Client: The target is a UPF0033 domain-containing protein from Nitrosomonadales: MEIMYQAQLNLGDVDSPVPMIRTKETLDLLSVSDVLRVTVARESAVQNIKTLVSNNPFELLSLSKEDNQYVLLIKKL

My starting antibody Fv, numbered sequentially along each chain, is: VH: EVQLVESGGGLVQPGGSLRLSCAASGYTISDYISNWVRQAPGKGLEWVGMIVDSYGLLRYNQKFKDRFTISVDKSKNTLYLQMNSLRAEDTAVYYCARSPFITLPGVFAYWGQGTLVTVSS VL: DIQMTQSPSSLSASVGDRVTITCRASKTVNNKLAWYQQKPGKAPKLLIYSASSLQSGVPSRFSGSGSGTDFTLTISSLQPEDFATYYCQQEDSSPYTFGQGTKVEIK

Backbone model:
């Protein structure tokens, strides 16, 4: 079963803290229950985004690795 | 002066593919919210999706996400809509449109003239 | 998806008339509602955003009101250039959806 997402944020190998900032800004613009698909290149960005999720009304639905990128699915609560 | 000019519309058979272009002038397209909106003949308007290229943000109307792809070529200051597996119900005028601000993603302040896509046998 | 329903579907009016068009959303969209004008063969033109904010360059005879699910576009004194089709559109959530349109015709 594939998790449906309403927005994608493809960040690549962008320097900290930009991945976390853009993830927060995008989730703030989405509607409650929307799912954001975020791709980042660095594990450090993943850890920063996980901290962001735990400190906000967001939920991490999945974390995976595809084509040398980390993929996060994050729900706005 | 902000200008948007669509091109690439035409007649295509069902199951075919077509790529639409939207050439932007007066601003750097990759830094703004770019949208595709379509209008079937004699019908209302339907949002297709959006991109903020430099930000990395893409959103699609779920109706189209499996068949349509939005992209930007910064070097040409041009927005694209790649349409695959076309059907008769995809017949429409396709507009590119720009939102005024990143905080107003669903507001369409600037529009091109549109390009007609006809999907027919 | 949020459905947007406009009323009436069409109307006939004279130059100088006050014209009112209504729009109802199937769910609350708070104040996130835009209005567009479209003339035959032309792209839509943004008139109002955020329910009541007038877009730059749009004449002050156009105004918008409402919040939640019920919204109104008013043209205080209809001019010859205002004969067109008008669309509401919710700006709140993807997919951004439009009303079916209201055609304003000369009487």
């Amino acid at each position: 079963m594939e998790i449906m997402y309403q927005a994608q944020l493809n960040l690549g190998d962008v320097d900290s803290p930009v991945p976390m900032i853009r993830t927060k800004e995008t989730l703030d613009l989405l509607s409650v229950s929307d799912v954001l698909r975020v791709t980042v290149a660095r594990e450090s960005a993943v850890q920063n985004i996980k901290t962001l999720v735990s400190n906000n009304p967001f939920e991490l639905l999945s974390l995976s690795k595809e084509d040398n990128q980390y993929v996060l699915l994050i729900k706005k609560l | 002066e902000v200008q948007l000019v669509e091109s690439g519309g035409g007649l295509v058979q069902p199951g075919g593919s077509l790529r639409l272009s939207c050439a932007a002038s007066g601003y750097t397209i990759s830094d703004y919210i770019s949208n595709w909106v379509r209008q079937a003949p004699g019908k209302g308007l339907e949002w297709v999706g959006m991109i903020v290229d430099s930000y990395g943000l893409l959103r699609y109307n779920q109706k189209f996400k499996d068949r349509f792809t939005i992209s930007v070529d910064k070097s040409k200051n041009t927005l694209y809509l790649q349409m695959n597996s076309l059907r008769a119900e995809d017949t429409a005028v396709y507009y590119c449109a720009r939102s005024p601000f990143i905080t107003l993603p669903g507001v369409f302040a600037y529009w091109g003239q549109g390009t007609l896509v006809t999907v027919s046998s | 998806d949020i459905q947007m329903t406009q009323s009436p579907s069409s109307l006939s009016a004279s130059v100088g008339d006050r014209v009112t068009i209504t729009c109802r959303a199937s769910k609350t969209v708070n104040n996130k509602l835009a209005w567009y004008q479209q003339k035959p063969g032309k792209a839509p033109k943004l008139l109002i955003y955020s329910a009541s904010s007038l877009q730059s360059g749009v004449p002050s005879r156009f105004s918008g009101s409402g919040s939640g699910t019920d919204f109104t576009l008013t043209i205080s004194s209809l001019q010859p250039e205002d004969f067109a089709t008008y669309y509401c559109q919710q700006e709140d959530s993807s997919p951004y959806t439009f009303g079916q349109g209201t055609k304003v015709e000369i009487k």

Consultant: All structures and binding effects here are predicted rather than measured, and may be mistaken.

Client: Could heavy G56E with light D92G weaken the interaction with the target?

Consultant: Yes, it likely weakens it greatly. In the parent, heavy G56 in CDR-H2 makes a backbone-to-backbone hydrogen bond with target N10, and light D92 in CDR-L3 hydrogen-bonds to target S31 through backbone. The mutant has no reliable pose, and either mutation could be responsible.

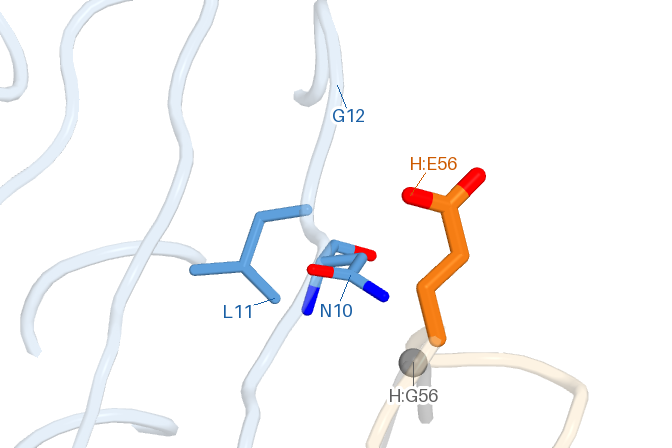
Heavy G56E overlaid on the parent's pose near target N10, L11 and G12, with the old residue gray, the new one orange and target residues blue. Throughout, dashed lines are the polar contacts of just the one model drawn; the text goes by what most predictions agree on, which may be fewer bonds.

Client: Is the mutant with heavy Y55W and A109G worse at binding than the parent?

Consultant: No, it's predicted to be far better. Heavy Y55 touches target L9 and R22 and hydrogen-bonds to R22 and E25. Tryptophan gives up those bonds but lies against the target's helix at R22, E25 and L29, a surface that may suit its broader ring. Heavy L57 gains target T26, while heavy S54 loses its backbone bond to R22. Position 109, in CDR-H3, makes no lasting contact. Both mutations carry forward.

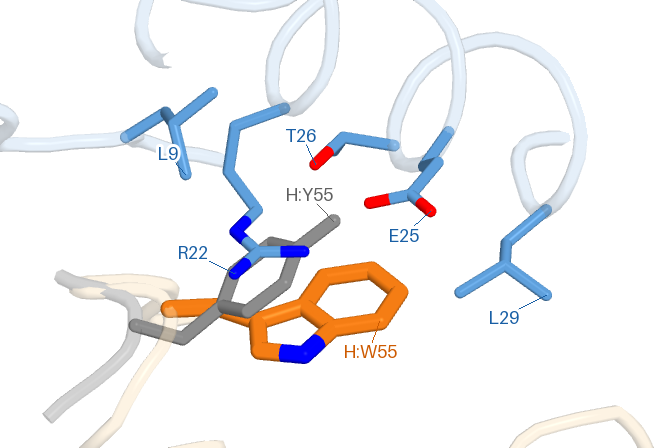
Heavy Y55W beside target L9, R22, E25, T26 and L29.

Client: Suppose heavy W55Y and light E91Y were present. Would this become a poorer binder?

Consultant: Yes, a poorer one in the predictions. Tyrosine recovers its hydrogen bonds but loses target L29. The contacts of heavy L57 with target T26 and light D92 with target S31 also go. Light 91 has no stable contact either way. Helix packing may matter more than those bonds, and the parent stays.

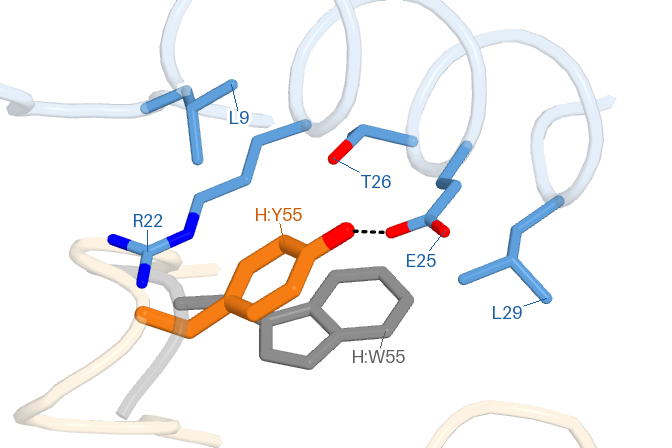
Heavy W55Y beside target L9, R22, E25, T26 and L29.

Client: Could heavy W55Y, T103G and P105T weaken the interaction?

Consultant: Yes, a large loss is expected, and no dependable pose emerges. In the parent, heavy W55 rests on target L29, which T103 and P105 in CDR-H3 just graze. Changing them all may leave that leucine poorly covered.

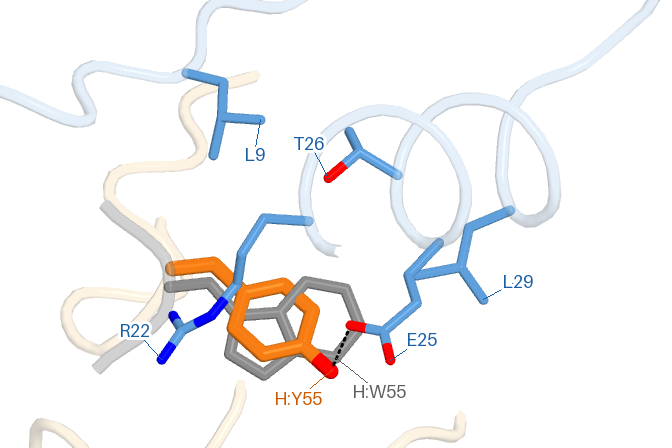
Heavy W55Y near target R22, E25 and L29.

Client: Is the heavy L57F mutant worse at binding than the parent?

Consultant: Yes, it's modelled as worse. Leucine rests against target T26, and phenylalanine adds A7 and L30. The extra contacts don't explain the loss, and leucine stays.

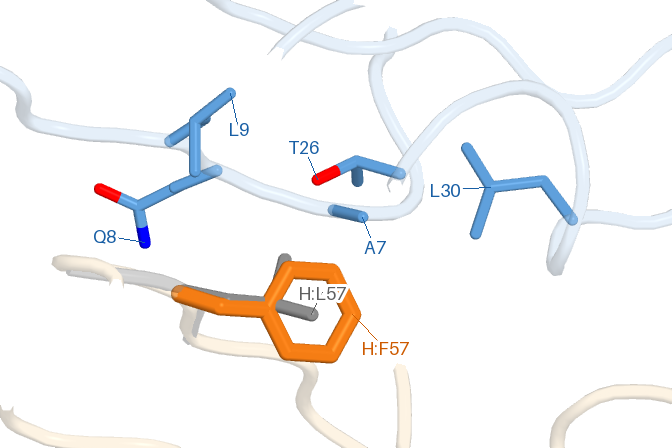
Heavy L57F among target A7, T26 and L30.

Client: Suppose heavy G56A and light S93R were present. Would binding be poorer?

Consultant: Yes, far poorer by prediction. Alanine keeps the backbone bond with target N10 and adds packing there, heavy Q62 gains target M4, and light 93 still only brushes target S31. These contacts don't account for the drop. Glycine may allow a backbone shape that alanine strains, but the arginine could also be responsible.

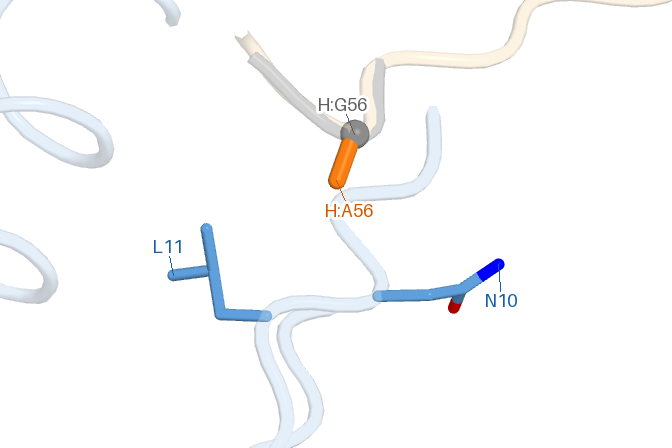
Heavy G56A beside target N10 and L11.

Client: Could heavy T103K with light S94A weaken the interaction?

Consultant: Unlikely; it should strengthen it. Lysine, like threonine, only skims target L29, and light 94 has no lasting contact before or after. The gain has no evident structural cause, but both mutations join the parent.

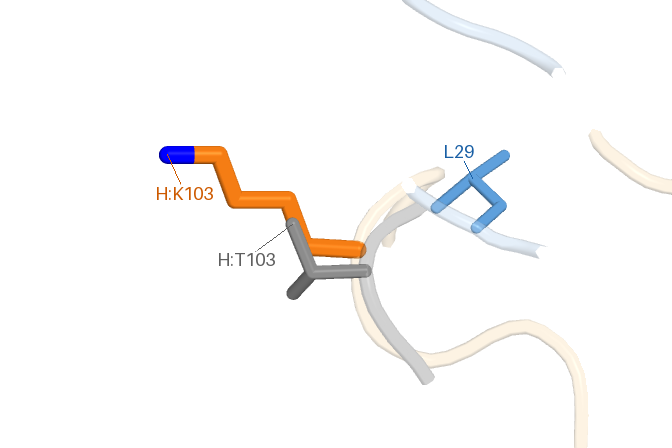
Heavy T103K near target L29.

Client: Is the mutant with heavy L57Q and L58Q worse at binding than the parent?

Consultant: Yes, it's predicted to be far worse, with no trustworthy pose. Heavy L57 leans on target T26, while L58 lies against Q8 in the target's strand and pairs with its backbone. Polar glutamines may substitute badly for that nonpolar packing.

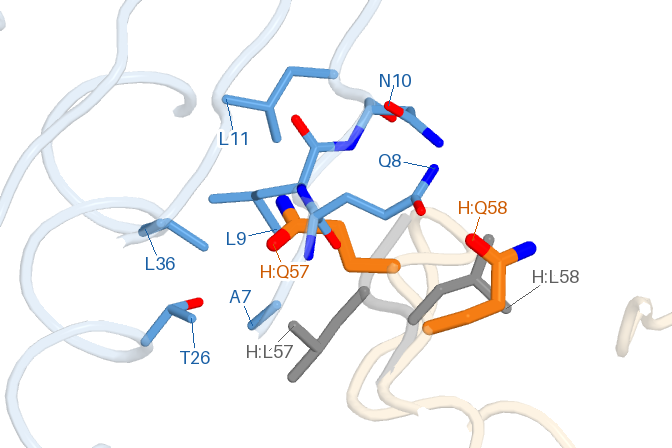
Heavy L57Q and L58Q overlaid on the parent's pose near target Q8, L9 and T26.

Client: Suppose heavy R59Y were present. Would this become a poorer binder?

Consultant: Yes, the predictions make it poorer. Arginine forms a salt bridge with target D34, hydrogen-bonds to the Q6 backbone and touches A7 and L30. Tyrosine contacts these and L29, but offers D34 only a neutral hydrogen bond and drops the bond to Q6. In this parent, wider packing apparently doesn't repay those losses.

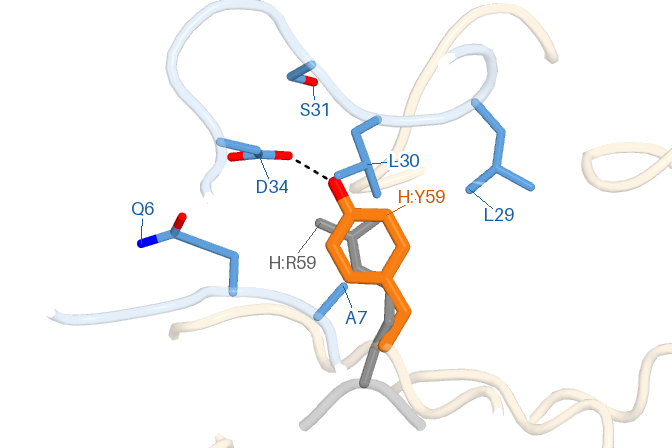
Heavy R59Y among target Q6, A7, L29, L30 and D34.

Client: Could heavy L57F weaken the interaction, now that the parent has heavy K103 and light A94?

Consultant: Yes, it likely does. The ring keeps leucine's contact with target T26 and adds A7, while heavy R59 gains packing on target Q6. Again, the contacts leave the loss unexplained.

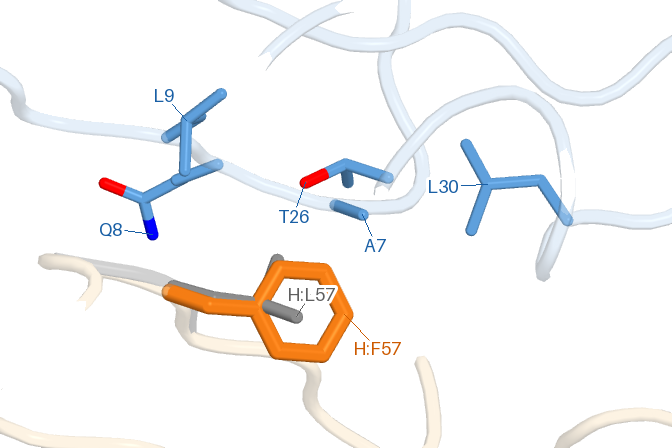
Heavy L57F near target A7 and T26.

Client: Is the mutant combining heavy L57F, heavy R59Y and light N30V worse at binding than the parent?

Consultant: No, it's computed to be better, although each heavy mutation alone is unfavorable. Heavy F57 keeps target T26 and adds L30. Heavy Y59 contacts target Q6, A7, L30 and D34, replacing the salt bridge with a hydrogen bond. Heavy Q62 loses its bond to the target's Y5 backbone. The rings may fit best together around L30, but light V30 in CDR-L1 could contribute despite making no stable contact. All three mutations carry forward.

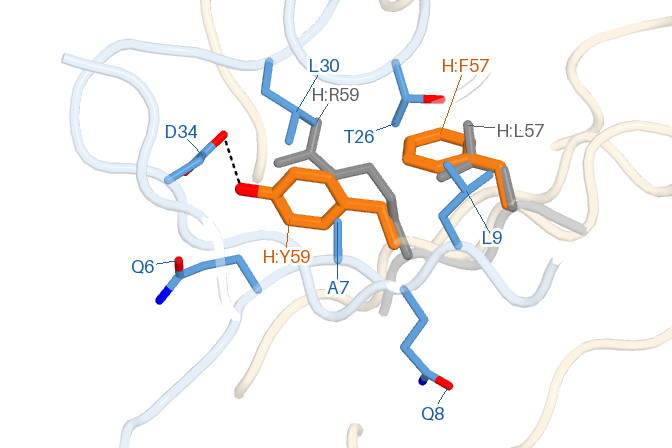
Heavy L57F and R59Y near target Q6, A7, T26, L30 and D34.

Client: Suppose heavy G109A were present. Would this become a poorer binder?

Consultant: No, it should be about as good as before. Neither residue engages the target steadily, which suggests this position adds little. The parent keeps glycine.

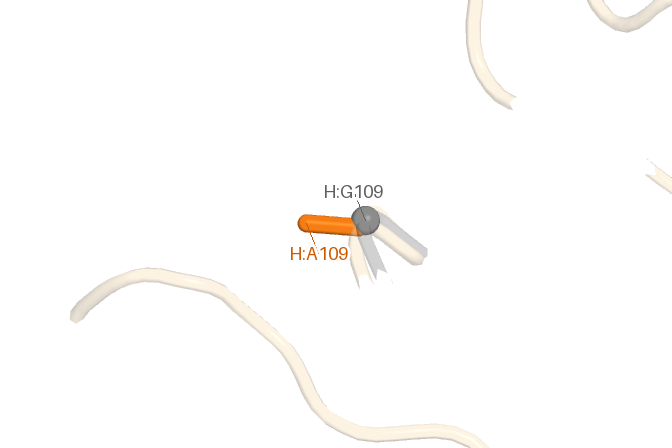
Heavy G109A, with no target residue close enough to draw.

Client: Could heavy W55Y alone weaken the interaction?

Consultant: Yes, it likely weakens it sharply, leaving no credible pose. This isolates the tryptophan, whose broad contact with target R22, E25 and L29 appears to anchor the parent. It stays.

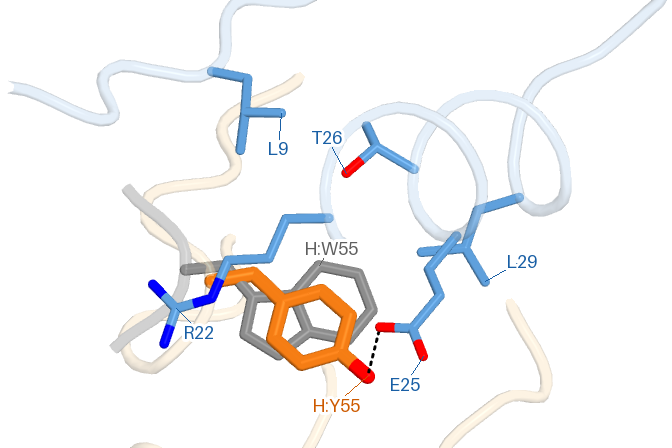
Heavy W55Y near target R22, E25 and L29.

Client: Is the mutant with heavy G56L and L58M worse at binding than the parent?

Consultant: Yes, far worse in the model, and its placement is uncertain. The parent's residues pair with the backbone of target N10 and Q8, respectively. Replacing glycine or reshaping the leucine may disturb that pairing.

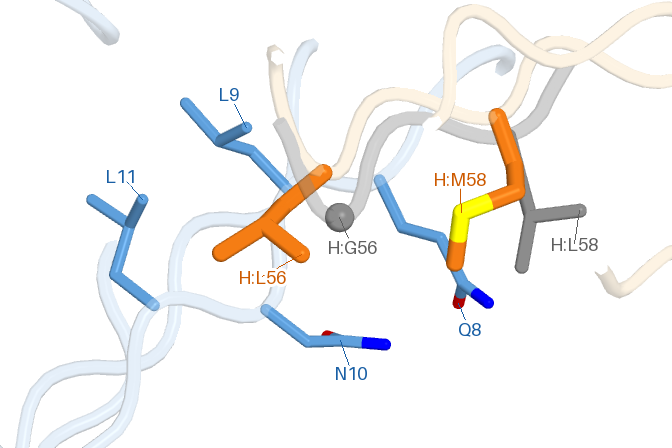
Heavy G56L and L58M beside target Q8, L9, N10 and L11.

Client: Suppose heavy V52L were present. Would this become a poorer binder?

Consultant: No, a better one is predicted. This CDR-H2 position has no lasting target contact with either residue, but heavy I102 takes over from P105 against target L29. The larger side chain may act indirectly by repositioning CDR-H3. It joins the parent.

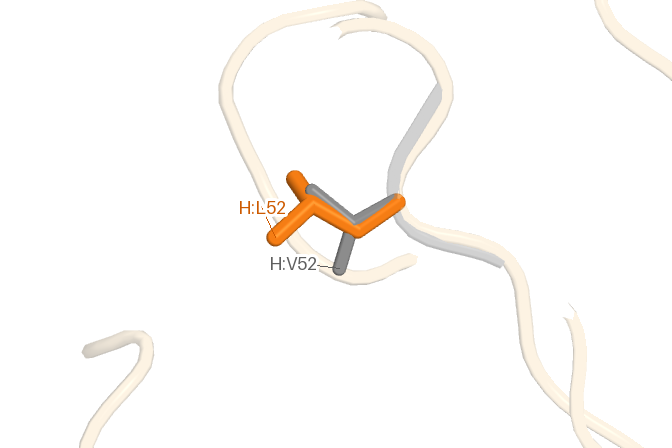
Heavy V52L, with no target residue close enough to draw.

Client: Could heavy G56P, heavy L58K and light S93R weaken the interaction?

Consultant: Yes, it likely weakens it severely, and no convincing pose remains. Proline restricts the backbone and lacks an amide hydrogen, which could disrupt pairing with target N10. Lysine puts a charge where leucine meets target Q8, and light S93 only grazes target S31 in the parent. Their separate effects are unknown.

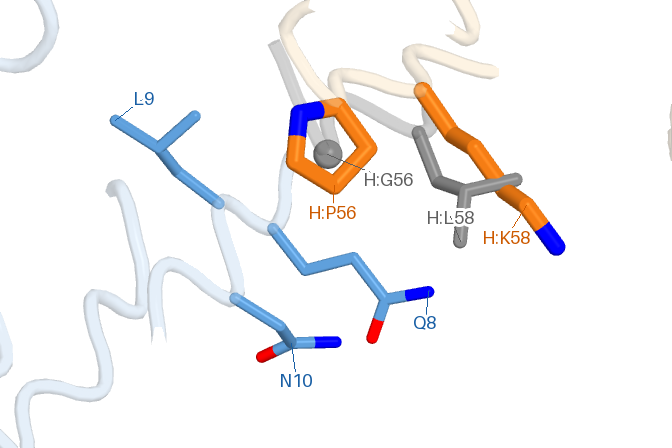
Heavy G56P and L58K beside target Q8, L9 and N10.

Client: Which design comes out best overall?

Consultant: The one with heavy V52L, Y55W, L57F, R59Y, T103K and A109G, plus light N30V and S94A. It has a confidently modelled interface and is predicted to bind far better than the start: VH: EVQLVESGGGLVQPGGSLRLSCAASGYTISDYISNWVRQAPGKGLEWVGMILDSWGFLYYNQKFKDRFTISVDKSKNTLYLQMNSLRAEDTAVYYCARSPFIKLPGVFGYWGQGTLVTVSS VL: DIQMTQSPSSLSASVGDRVTITCRASKTVVNKLAWYQQKPGKAPKLLIYSASSLQSGVPSRFSGSGSGTDFTLTISSLQPEDFATYYCQQEDSAPYTFGQGTKVEIK

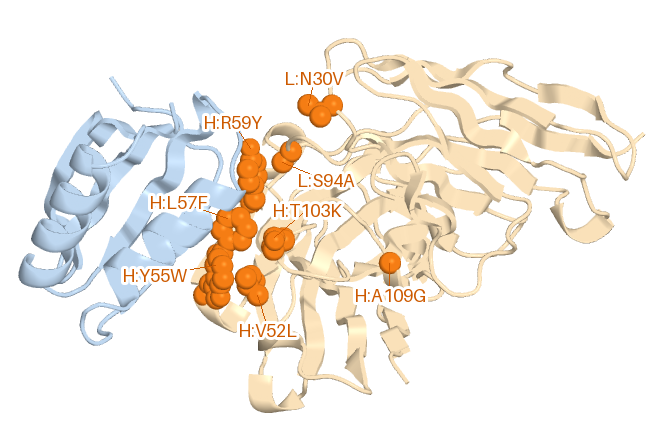
The final complex, with the target pale blue, the binder pale orange and side chains that differ from the start as orange spheres.

Client: What does this target want from a binder?

Consultant: The predictions favor a CDR-H2 that pairs with the target's strand while covering its helix. That means tryptophan at heavy 55 against target R22, E25 and L29, with heavy G56 and L58 backbone-bonded to target N10 and Q8.

They also favor aromatic heavy F57 and Y59 around target L30, with the tyrosine hydrogen-bonding to D34, though only as a pair accompanied by light V30. At the edges, heavy I102 covers target L29, apparently helped by heavy L52, and heavy framework K65 contacts target Y5.

They argue against tyrosine at heavy 55, and against replacing heavy G56 or L58, although those two change only alongside other mutations. Extra contacts alone are no assurance of stronger predicted binding.